# Editing a minibinder against the Clp R domain of ClpB

The target is the Clp R domain of the chaperone ClpB from Meiothermus ruber: LERYTEQARQAIAQSQVLARESAHSKIDLPHLAAVMLRDAAGLPAKIVQKAGQNPQNIYQAAQSELGRLPKVSGTEGGQYLSSRLASALGRAEKLADELKDRFVALDTLLLALAETGYGGLQASAVRQALQEIRGGRTVNSEHAE

The starting binder is: MISIYEAGIAFYEESGEGFSIEAMERFKRVAKEMFGEDFSYELTPEEAEELLKRYREELKRLNQ

Predicted starting complex, target first:
Amino acid sequence: LERYTEQARQAIAQSQVLARESAHSKIDLPHLAAVMLRDAAGLPAKIVQKAGQNPQNIYQAAQSELGRLPKVSGTEGGQYLSSRLASALGRAEKLADELKDRFVALDTLLLALAETGYGGLQASAVRQALQEIRGGRTVNSEHAE
Amino acid sequence: MISIYEAGIAFYEESGEGFSIEAMERFKRVAKEMFGEDFSYELTPEEAEELLKRYREELKRLNQ
């Protein structure tokens, strides 16, 4: 994860912690969505709101899905990526290249989540909101957020 | 073209092991050693096959 900003790495790490604490075998899109959107004052929630959507609704959808996931026994929770999450991480790294960022930022990670359609996120609106907030700046440091 | 993440998922599905964050990072590190630090994370079928051969060798070394 050296290509990710500190904040993006924290989001991924907290998704793993959430899966482990919830006894879910895989880290999946609802874990990432919940972690990124649980803070209404956080940057991902602000981007979703600027995109014209309600971040609380998406957070609640993630929480509902998390509640339906089967639980595993012992210490097996949170060890593996789901295919959906692995693909979204790959997409986030490609999006960073397209934006000319050296690091995958938290806003880019949110955009990759939106491109999956998770929770009804609208990728074009999220991309527009991201660009408006950045004002053309690129991410050139792991601490840029 | 296929992404490095899709190649890694497929490799670990065939082995019956799960695709951990550590495995993902190791897989990416091997790819950078082969194709350079500017590697785009997109693979031709030929590059994917070469990567998997090198990755199997890397796993053998780690098992020693």
């Amino acid at each position: 994860l050296e290509r990710y900003t500190e904040q993006a790495r924290q989001a991924i790490a907290q998704s793993q912690v959430l899966a482990r604490e919830s006894a879910h075998s895989k880290i999946d899109l609802p874990h990432l969505a919940a972690v990124m959107l649980r803070d209404a004052a956080g940057l991902p929630a602000k981007i979703v709101q600027k995109a014209g959507q309600n971040p609380q609704n998406i957070y609640q959808a993630a929480q509902s899905e998390l509640g339906r996931l089967p639980k595993v026994s012992g210490t097996e929770g949170g060890q593996y990526l789901s295919s959906r999450l692995a693909s979204a991480l790959g997409r986030a790294e490609k999006l960073a290249d397209e934006l000319k960022d050296r690091f995958v930022a938290l806003d880019t990670l949110l955009l990759a989540l939106a491109e999956t359609g998770y929770g009804g996120l609208q990728a074009s609106a999220v991309r527009q909101a991201l660009q408006e907030i950045r004002g053309g700046r690129t991410v050139n440091s792991e601490h840029a957020e | 073209m296929i992404s490095i993440y899709e190649a890694g998922i497929a490799f670990y599905e065939e082995s019956g092991e799960g695709f951990s964050i550590e495995a993902m990072e190791r897989f990416k590190r091997v790819a950078k050693e082969m194709f350079g630090e500017d590697f785009s994370y997109e693979l031709t079928p030929e590059e994917a096959e070469e990567l998997l051969k090198r990755y199997r060798e890397e796993l053998k070394r780690l098992n020693q």

Every structure and outcome here is a computed prediction, not a measurement.

## 1. E13H+F19E

Is E13H+F19E predicted to bind more poorly than the starting design? Yes, far more poorly. The binder's loop residue Phe19 originally pairs its backbone with target Leu81 and rests against Ala86, while binder Glu13 only grazes target Ser83. The variant cannot be placed reliably. Trading a hydrophobic ring for a charge is the likelier cause, though neither edit is tested alone.

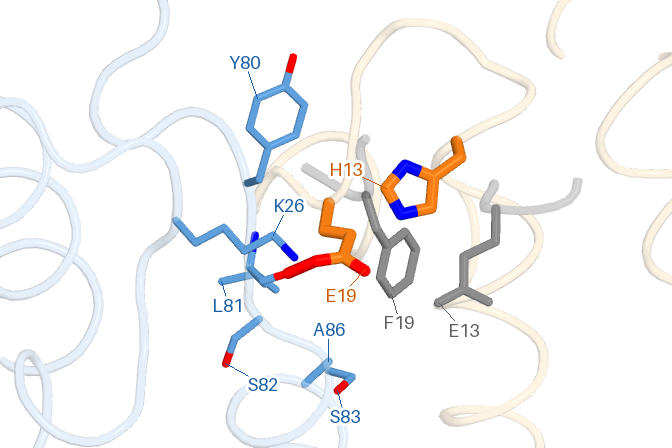
F19E and E13H near target Leu81, Ser83 and Ala86, with old side chains gray, new ones orange and target residues blue. Here and below, any dashes link polar atoms that lie close in one sampled model; only those that persist from model to model count as bonds in the text.

## 2. Y5R+F19V+E42D+E57D

Would Y5R+F19V+E42D+E57D compromise the binder's hold? Yes, the predicted hold is much weaker, with no dependable binding position. Before the edits, Tyr5 in the binder's first helix lies across target Ala86, Leu89 and Gly90 and hydrogen-bonds to Glu93. Removing that ring along with binder Phe19 plausibly matters more than shortening two acidic side chains.

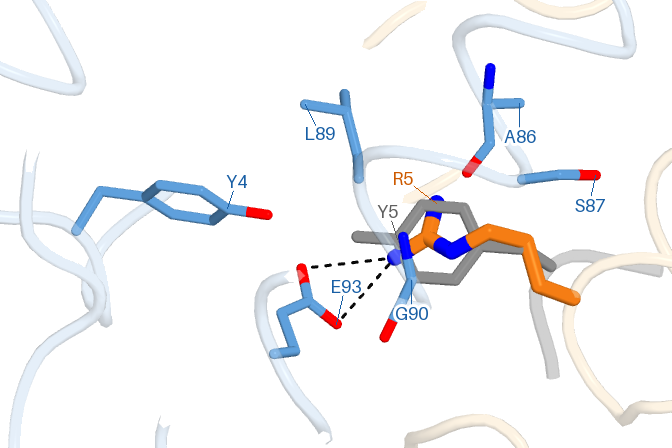
Y5R beside target Ala86, Leu89, Gly90 and Glu93.

## 3. I9L+E25D

What happens when the binder carries I9L+E25D? Predicted binding stays level, so the starting design remains the running best. Binder Leu9 covers target Ser83 and Ala86 as isoleucine does. Binder Asp25 gives up some packing against target Leu1 but keeps the hydrogen bond to its backbone.

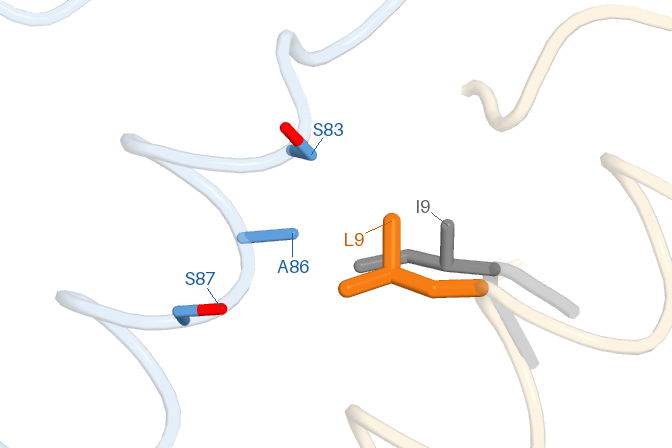
I9L beside target Ser83, Ala86 and Ser87.

## 4. S3N+I9V+S20T+K28R

How does S3N+I9V+S20T+K28R stack up against the running best? It is far ahead in predicted binding, and all four edits carry forward. Binder Asn3 now meets target Ser87, and binder Thr20, with its extra methyl group, settles against target Tyr80. Binder Arg28 keeps the salt bridge to target Glu93 and adds packing, while the smaller Val9 retains target Ser83 but lets go of Ala86.

Elsewhere, binder Glu6 gains a hydrogen bond to target Ser87, and binder Glu13 a salt bridge to target Lys26. No single edit can claim the improvement.

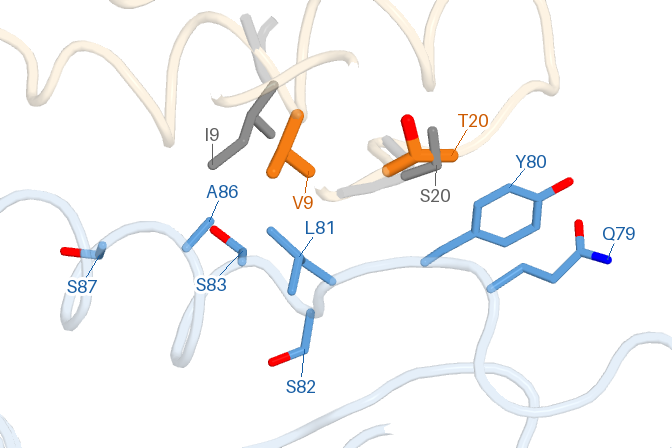
I9V and S20T near target Tyr80, Ser83 and Ala86.

## 5. E6D+V9I+G18D+Y41F

Would E6D+V9I+G18D+Y41F disrupt binding? Yes, predicted binding drops sharply. The binder's loop residue Tyr41 hydrogen-bonds to target Arg3 and Glu93, and phenylalanine lacks the hydroxyl to do so. The binder shifts, and its Tyr5 also loses a hydrogen bond to target Glu93. These polar links may help seat both rings, although the other edits could contribute.

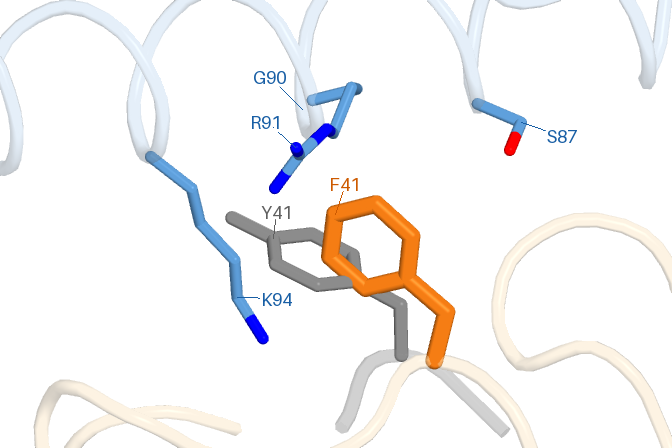
Y41F near target Gly90, Arg91 and Lys94, with the old binder laid onto the new pose.

## 6. N3A+F19L+T20Y+Y41S

Does N3A+F19L+T20Y+Y41S bind more poorly than the running best? Yes, by a wide predicted margin. Binder Ser41 loses the tyrosine's contacts with target Gly90, Glu93 and Lys94. The binder moves, its Leu19 leaving target Leu81 for Gln16 and its bulky Tyr20 reaching target Ile12, Leu81 and Leu89. The new contacts apparently cannot replace the old ones.

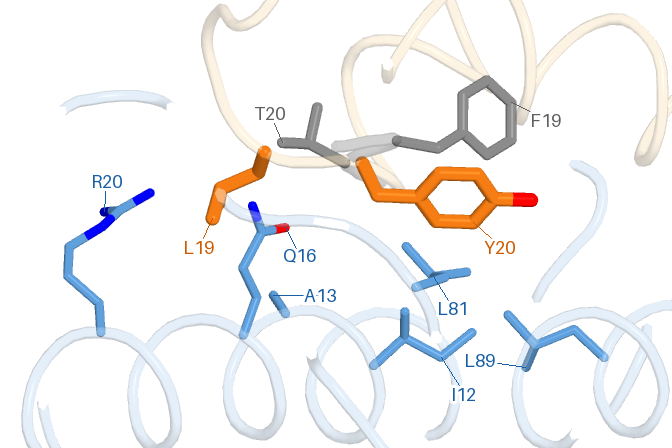
T20Y and F19L near target Ile12, Gln16 and Leu81, with the old binder laid onto the new pose.

## 7. G18I+T20M

Would G18I+T20M loosen the binder's hold? Yes, the modelled hold is far weaker, and no reliable arrangement emerges. Both edits enlarge binder loop residues beside target Tyr80. Glycine allows backbone shapes that isoleucine resists, so loop strain is one possible reason, and crowding is another.

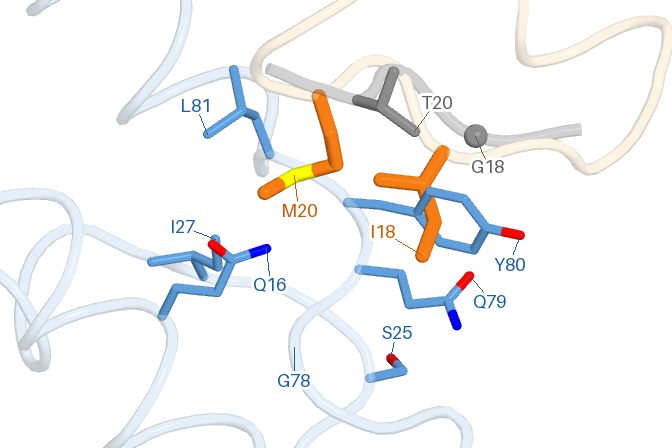
T20M and G18I near target Gln79, Tyr80 and Leu81, with the variant laid onto the earlier pose.

## 8. N3Q+V9E+S40Y+Y41R

What does N3Q+V9E+S40Y+Y41R do to binding? Predicted binding deteriorates greatly. Binder Gln3 and Arg41 both lose steady contact with the target, although Glu9 still touches target Ser83. The binder's new Tyr40 reaches target Gly90 and Lys94 without recreating the hydrogen bonds of binder Tyr41, suggesting that a neighboring ring is no substitute.

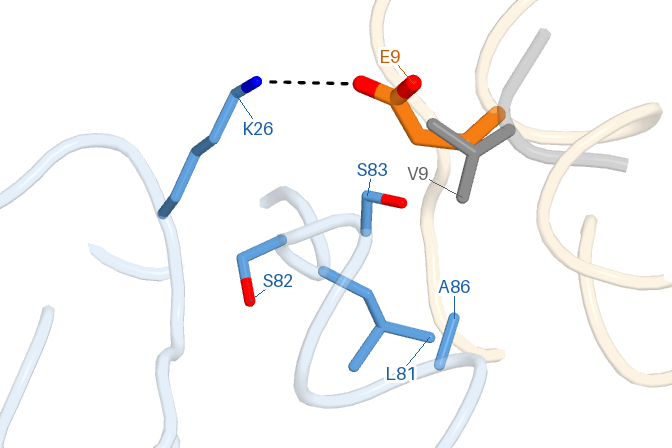
V9E near target Lys26, Ser83 and Ala86.

## 9. E25M+Y41R

How does E25M+Y41R compare with the running best? It falls far behind in the prediction. Binder Met25 loses the hydrogen bond to target Leu1, and binder Arg41 again finds no steady partner. A positive charge may be unwelcome so close to target Arg3 and Lys94.

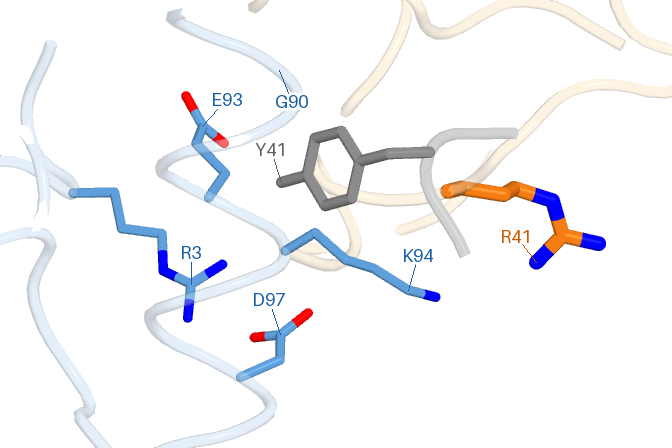
Y41R near target Arg3, Glu93 and Lys94.

## 10. E6H+V9M+E13R+G18Y

Would E6H+V9M+E13R+G18Y disturb binding? Yes, severely in the prediction, which leaves the binder's position uncertain. E13R reverses the charge that pairs with target Lys26. The other edits add bulk facing target Ser87, Ser83 and Tyr80, so repulsion and crowding are both plausible.

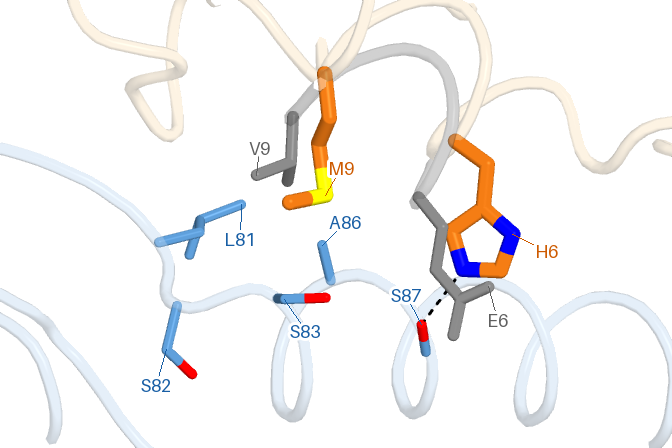
V9M and E6H near target Ser83, Ala86 and Ser87.

## 11. G18I+F19V

Is G18I+F19V a weaker binder than the running best? Yes, it is predicted to be much weaker and cannot be placed with confidence. Two beta-branched residues now occupy the binder loop that pairs with target Leu81. They may distort that backbone while also removing the ring that rests on target Leu81 and Ala86.

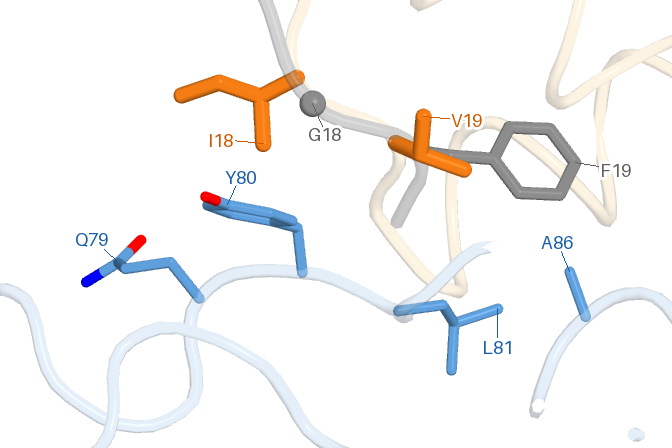
F19V and G18I near target Tyr80, Leu81 and Ala86.

## 12. G18K+E25K+R28K+F39L

Would G18K+E25K+R28K+F39L compromise the hold? Yes, the predicted loss is large. Binder Lys28 keeps the salt bridge to target Glu93 but lacks arginine's packing, and binder Lys25 releases target Leu1. Binder Lys18 takes over from Thr20 against target Tyr80, hinting at a rearranged loop. F39L removes only a glancing contact with target Asp97.

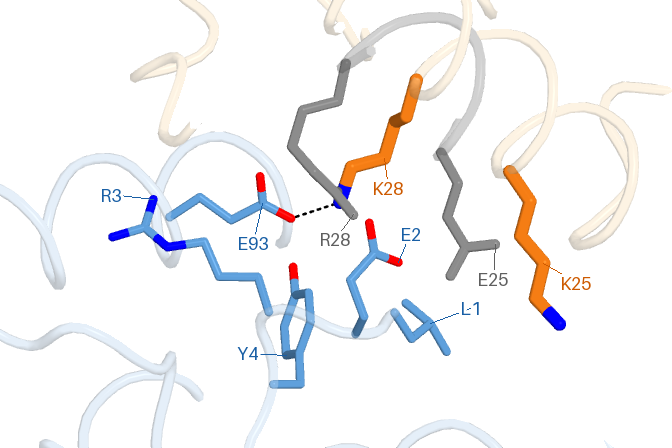
R28K and E25K near target Leu1, Arg3 and Glu93.

## 13. G18N+S40Q

What happens to binding with G18N+S40Q? It is predicted to deteriorate sharply. Binder Asn18 leans on target Tyr80, which loses its contact with binder Thr20. Binder Gln40 lacks serine's backbone hydrogen bond to target Lys94, and the salt bridge to target Lys26 also disappears. Even modest polar edits seem able to unsettle these loops.

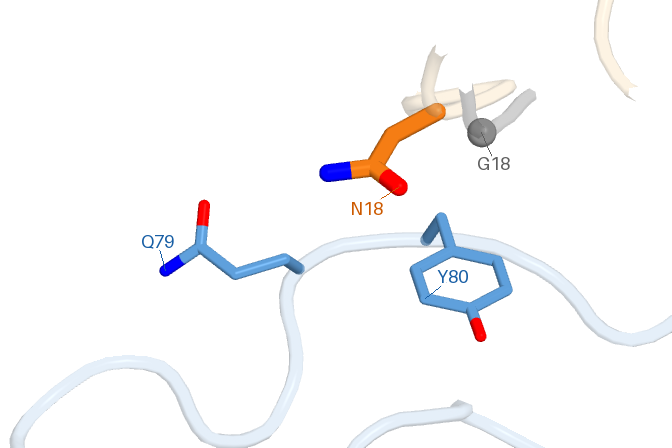
G18N beside target Gln79 and Tyr80.

## 14. N3H+E6T+T20I+I21H

Where does N3H+E6T+T20I+I21H stand against the running best? Far behind on predicted binding. Ile21, in the binder's second helix, sits against target Leu1 and Leu81, whereas the more polar histidine meets target Arg9. Binder Ile20 moves toward target Ile12 and Gln16, and binder Phe19 loses its backbone pairing with target Leu81. That displacement probably outweighs the added packing.

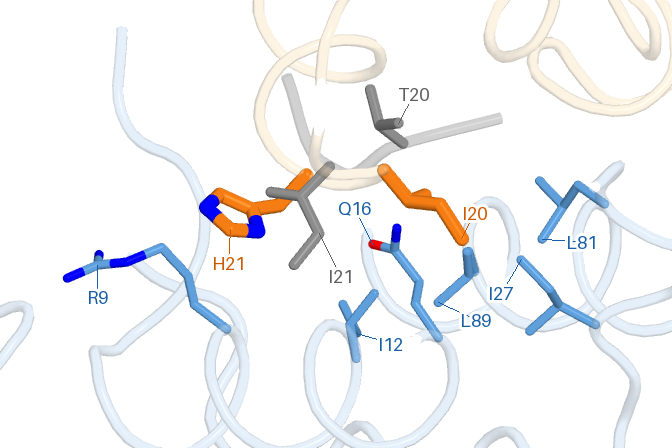
T20I and I21H near target Arg9, Ile12 and Gln16, with the old binder laid onto the new pose.

## 15. E13D+G18I

Would E13D+G18I disrupt binding? Yes, predicted binding is far poorer, with no trustworthy placement. The binder's shorter Asp13 may not reach target Lys26. However, G18I has now fared this way with three different partner edits, which casts suspicion on losing the glycine.

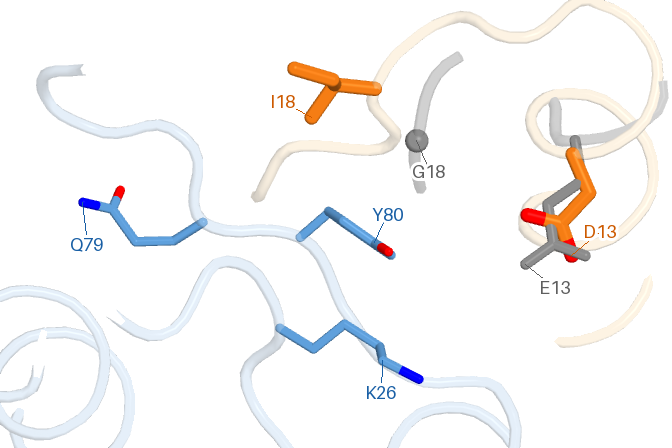
G18I and E13D near target Lys26, Gln79 and Tyr80.

## 16. E6A+E42D

Does E6A+E42D bind more poorly than the running best? No, it is predicted to bind more strongly, and both edits carry forward. Binder Asp42 forms a salt bridge with target Lys94, where the longer glutamate has no steady contact. Binder Ala6 gives up a hydrogen bond to target Ser87, but alanine suits a helix. Either edit could supply the gain.

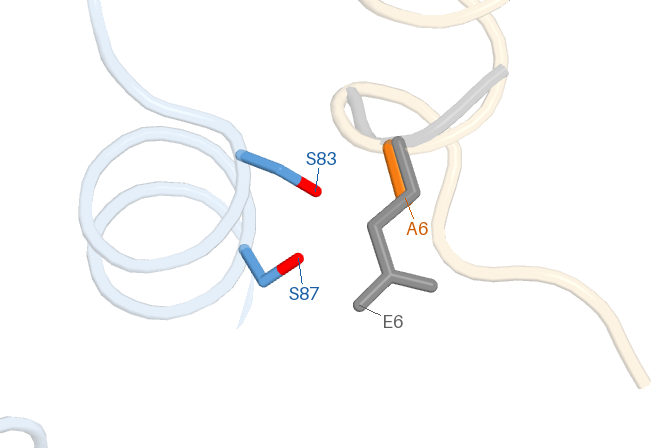
E6A beside target Ser83 and Ser87.

## 17. F11L+A48V

Would F11L+A48V weaken the hold? Yes, the predicted hold is weaker. Neither binder position steadily touches the target before or after, so direct contacts do not explain it. Binder Asn3 loses its hydrogen bond to the backbone of target Ser87, perhaps through altered packing within the binder.

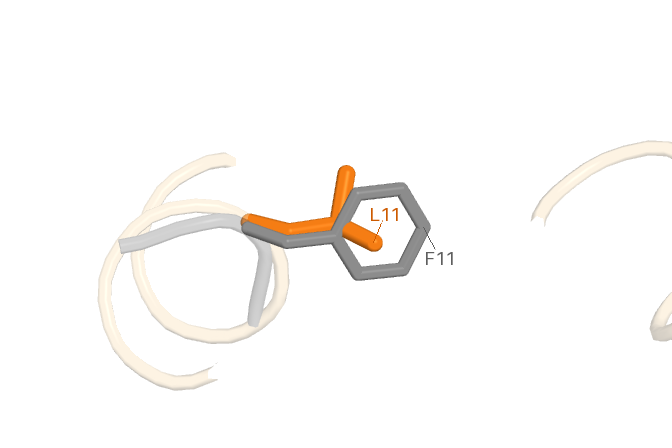
F11L, with no target residue close enough to be drawn.

## 18. V9I+F19V+R28W+D42L

What happens when the binder carries V9I+F19V+R28W+D42L? Predicted binding falls steeply, and the complex has no reliable arrangement. The edits remove the ring of binder Phe19 and the salt bridges to target Glu93 and Lys94. Hydrophobic replacements probably suit those charged partners poorly, though the effects cannot be separated.

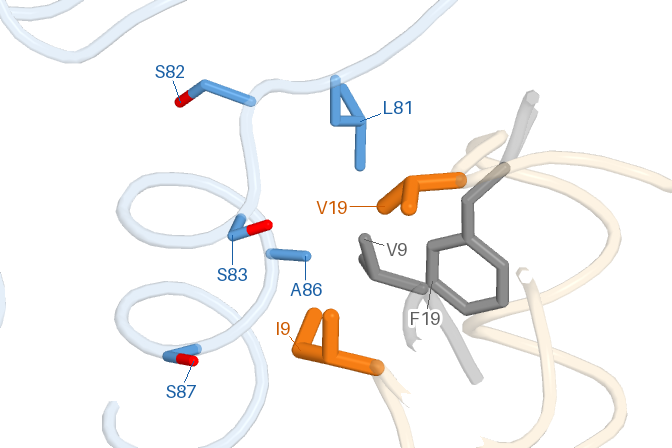
F19V and V9I near target Leu81, Ser83 and Ala86.

## 19. E25A+K32I

How does E25A+K32I stack up against the running best? Roughly level in predicted binding, so neither edit is kept. Binder Ala25 loses the hydrogen bond to target Leu1, which suggests that bond is dispensable. Binder position 32 has no steady target contact as either lysine or isoleucine.

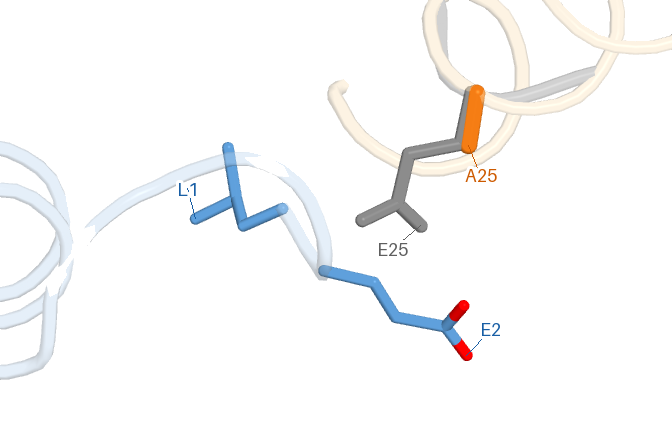
E25A beside target Leu1 and Glu2.

## What this target wants from a binder

The overall best is design 16, which carries S3N+E6A+I9V+S20T+K28R+E42D and is predicted to bind far better than the start: MINIYAAGVAFYEESGEGFTIEAMERFRRVAKEMFGEDFSYDLTPEEAEELLKRYREELKRLNQ

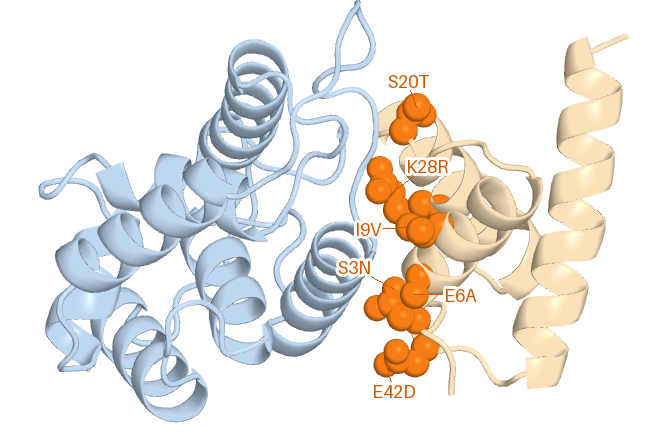
The whole final complex, with the target pale blue, the binder pale orange and side chains that differ from the start as orange spheres.

The predictions favor three aromatic anchors on the binder. Tyr5 and Tyr41 lie against the target helix around Gly90 and both hydrogen-bond to its Glu93, while Phe19 combines packing with a backbone pairing to target Leu81. The binder's hydrophobic Ile21 and Met24 together cover target Leu1, Leu81 and Leu89.

Around this center, the favored design matches charges, pairing binder Glu13, Arg28 and Asp42 with target Lys26, Glu93 and Lys94, respectively. The binder's compact Asn3, Val9 and Thr20 fit against target Ser87, Ser83 and Tyr80, while the hydrogen bonds from binder positions 6 and 25 appear optional.

The predictions disfavor replacing binder Gly18, enlarging Thr20, swapping out an aromatic anchor or disturbing the Phe11 and Ala48 pair. Since every design combines edits, these preferences are inferences, best supported where they recur, at binder Gly18, Phe19 and Tyr41.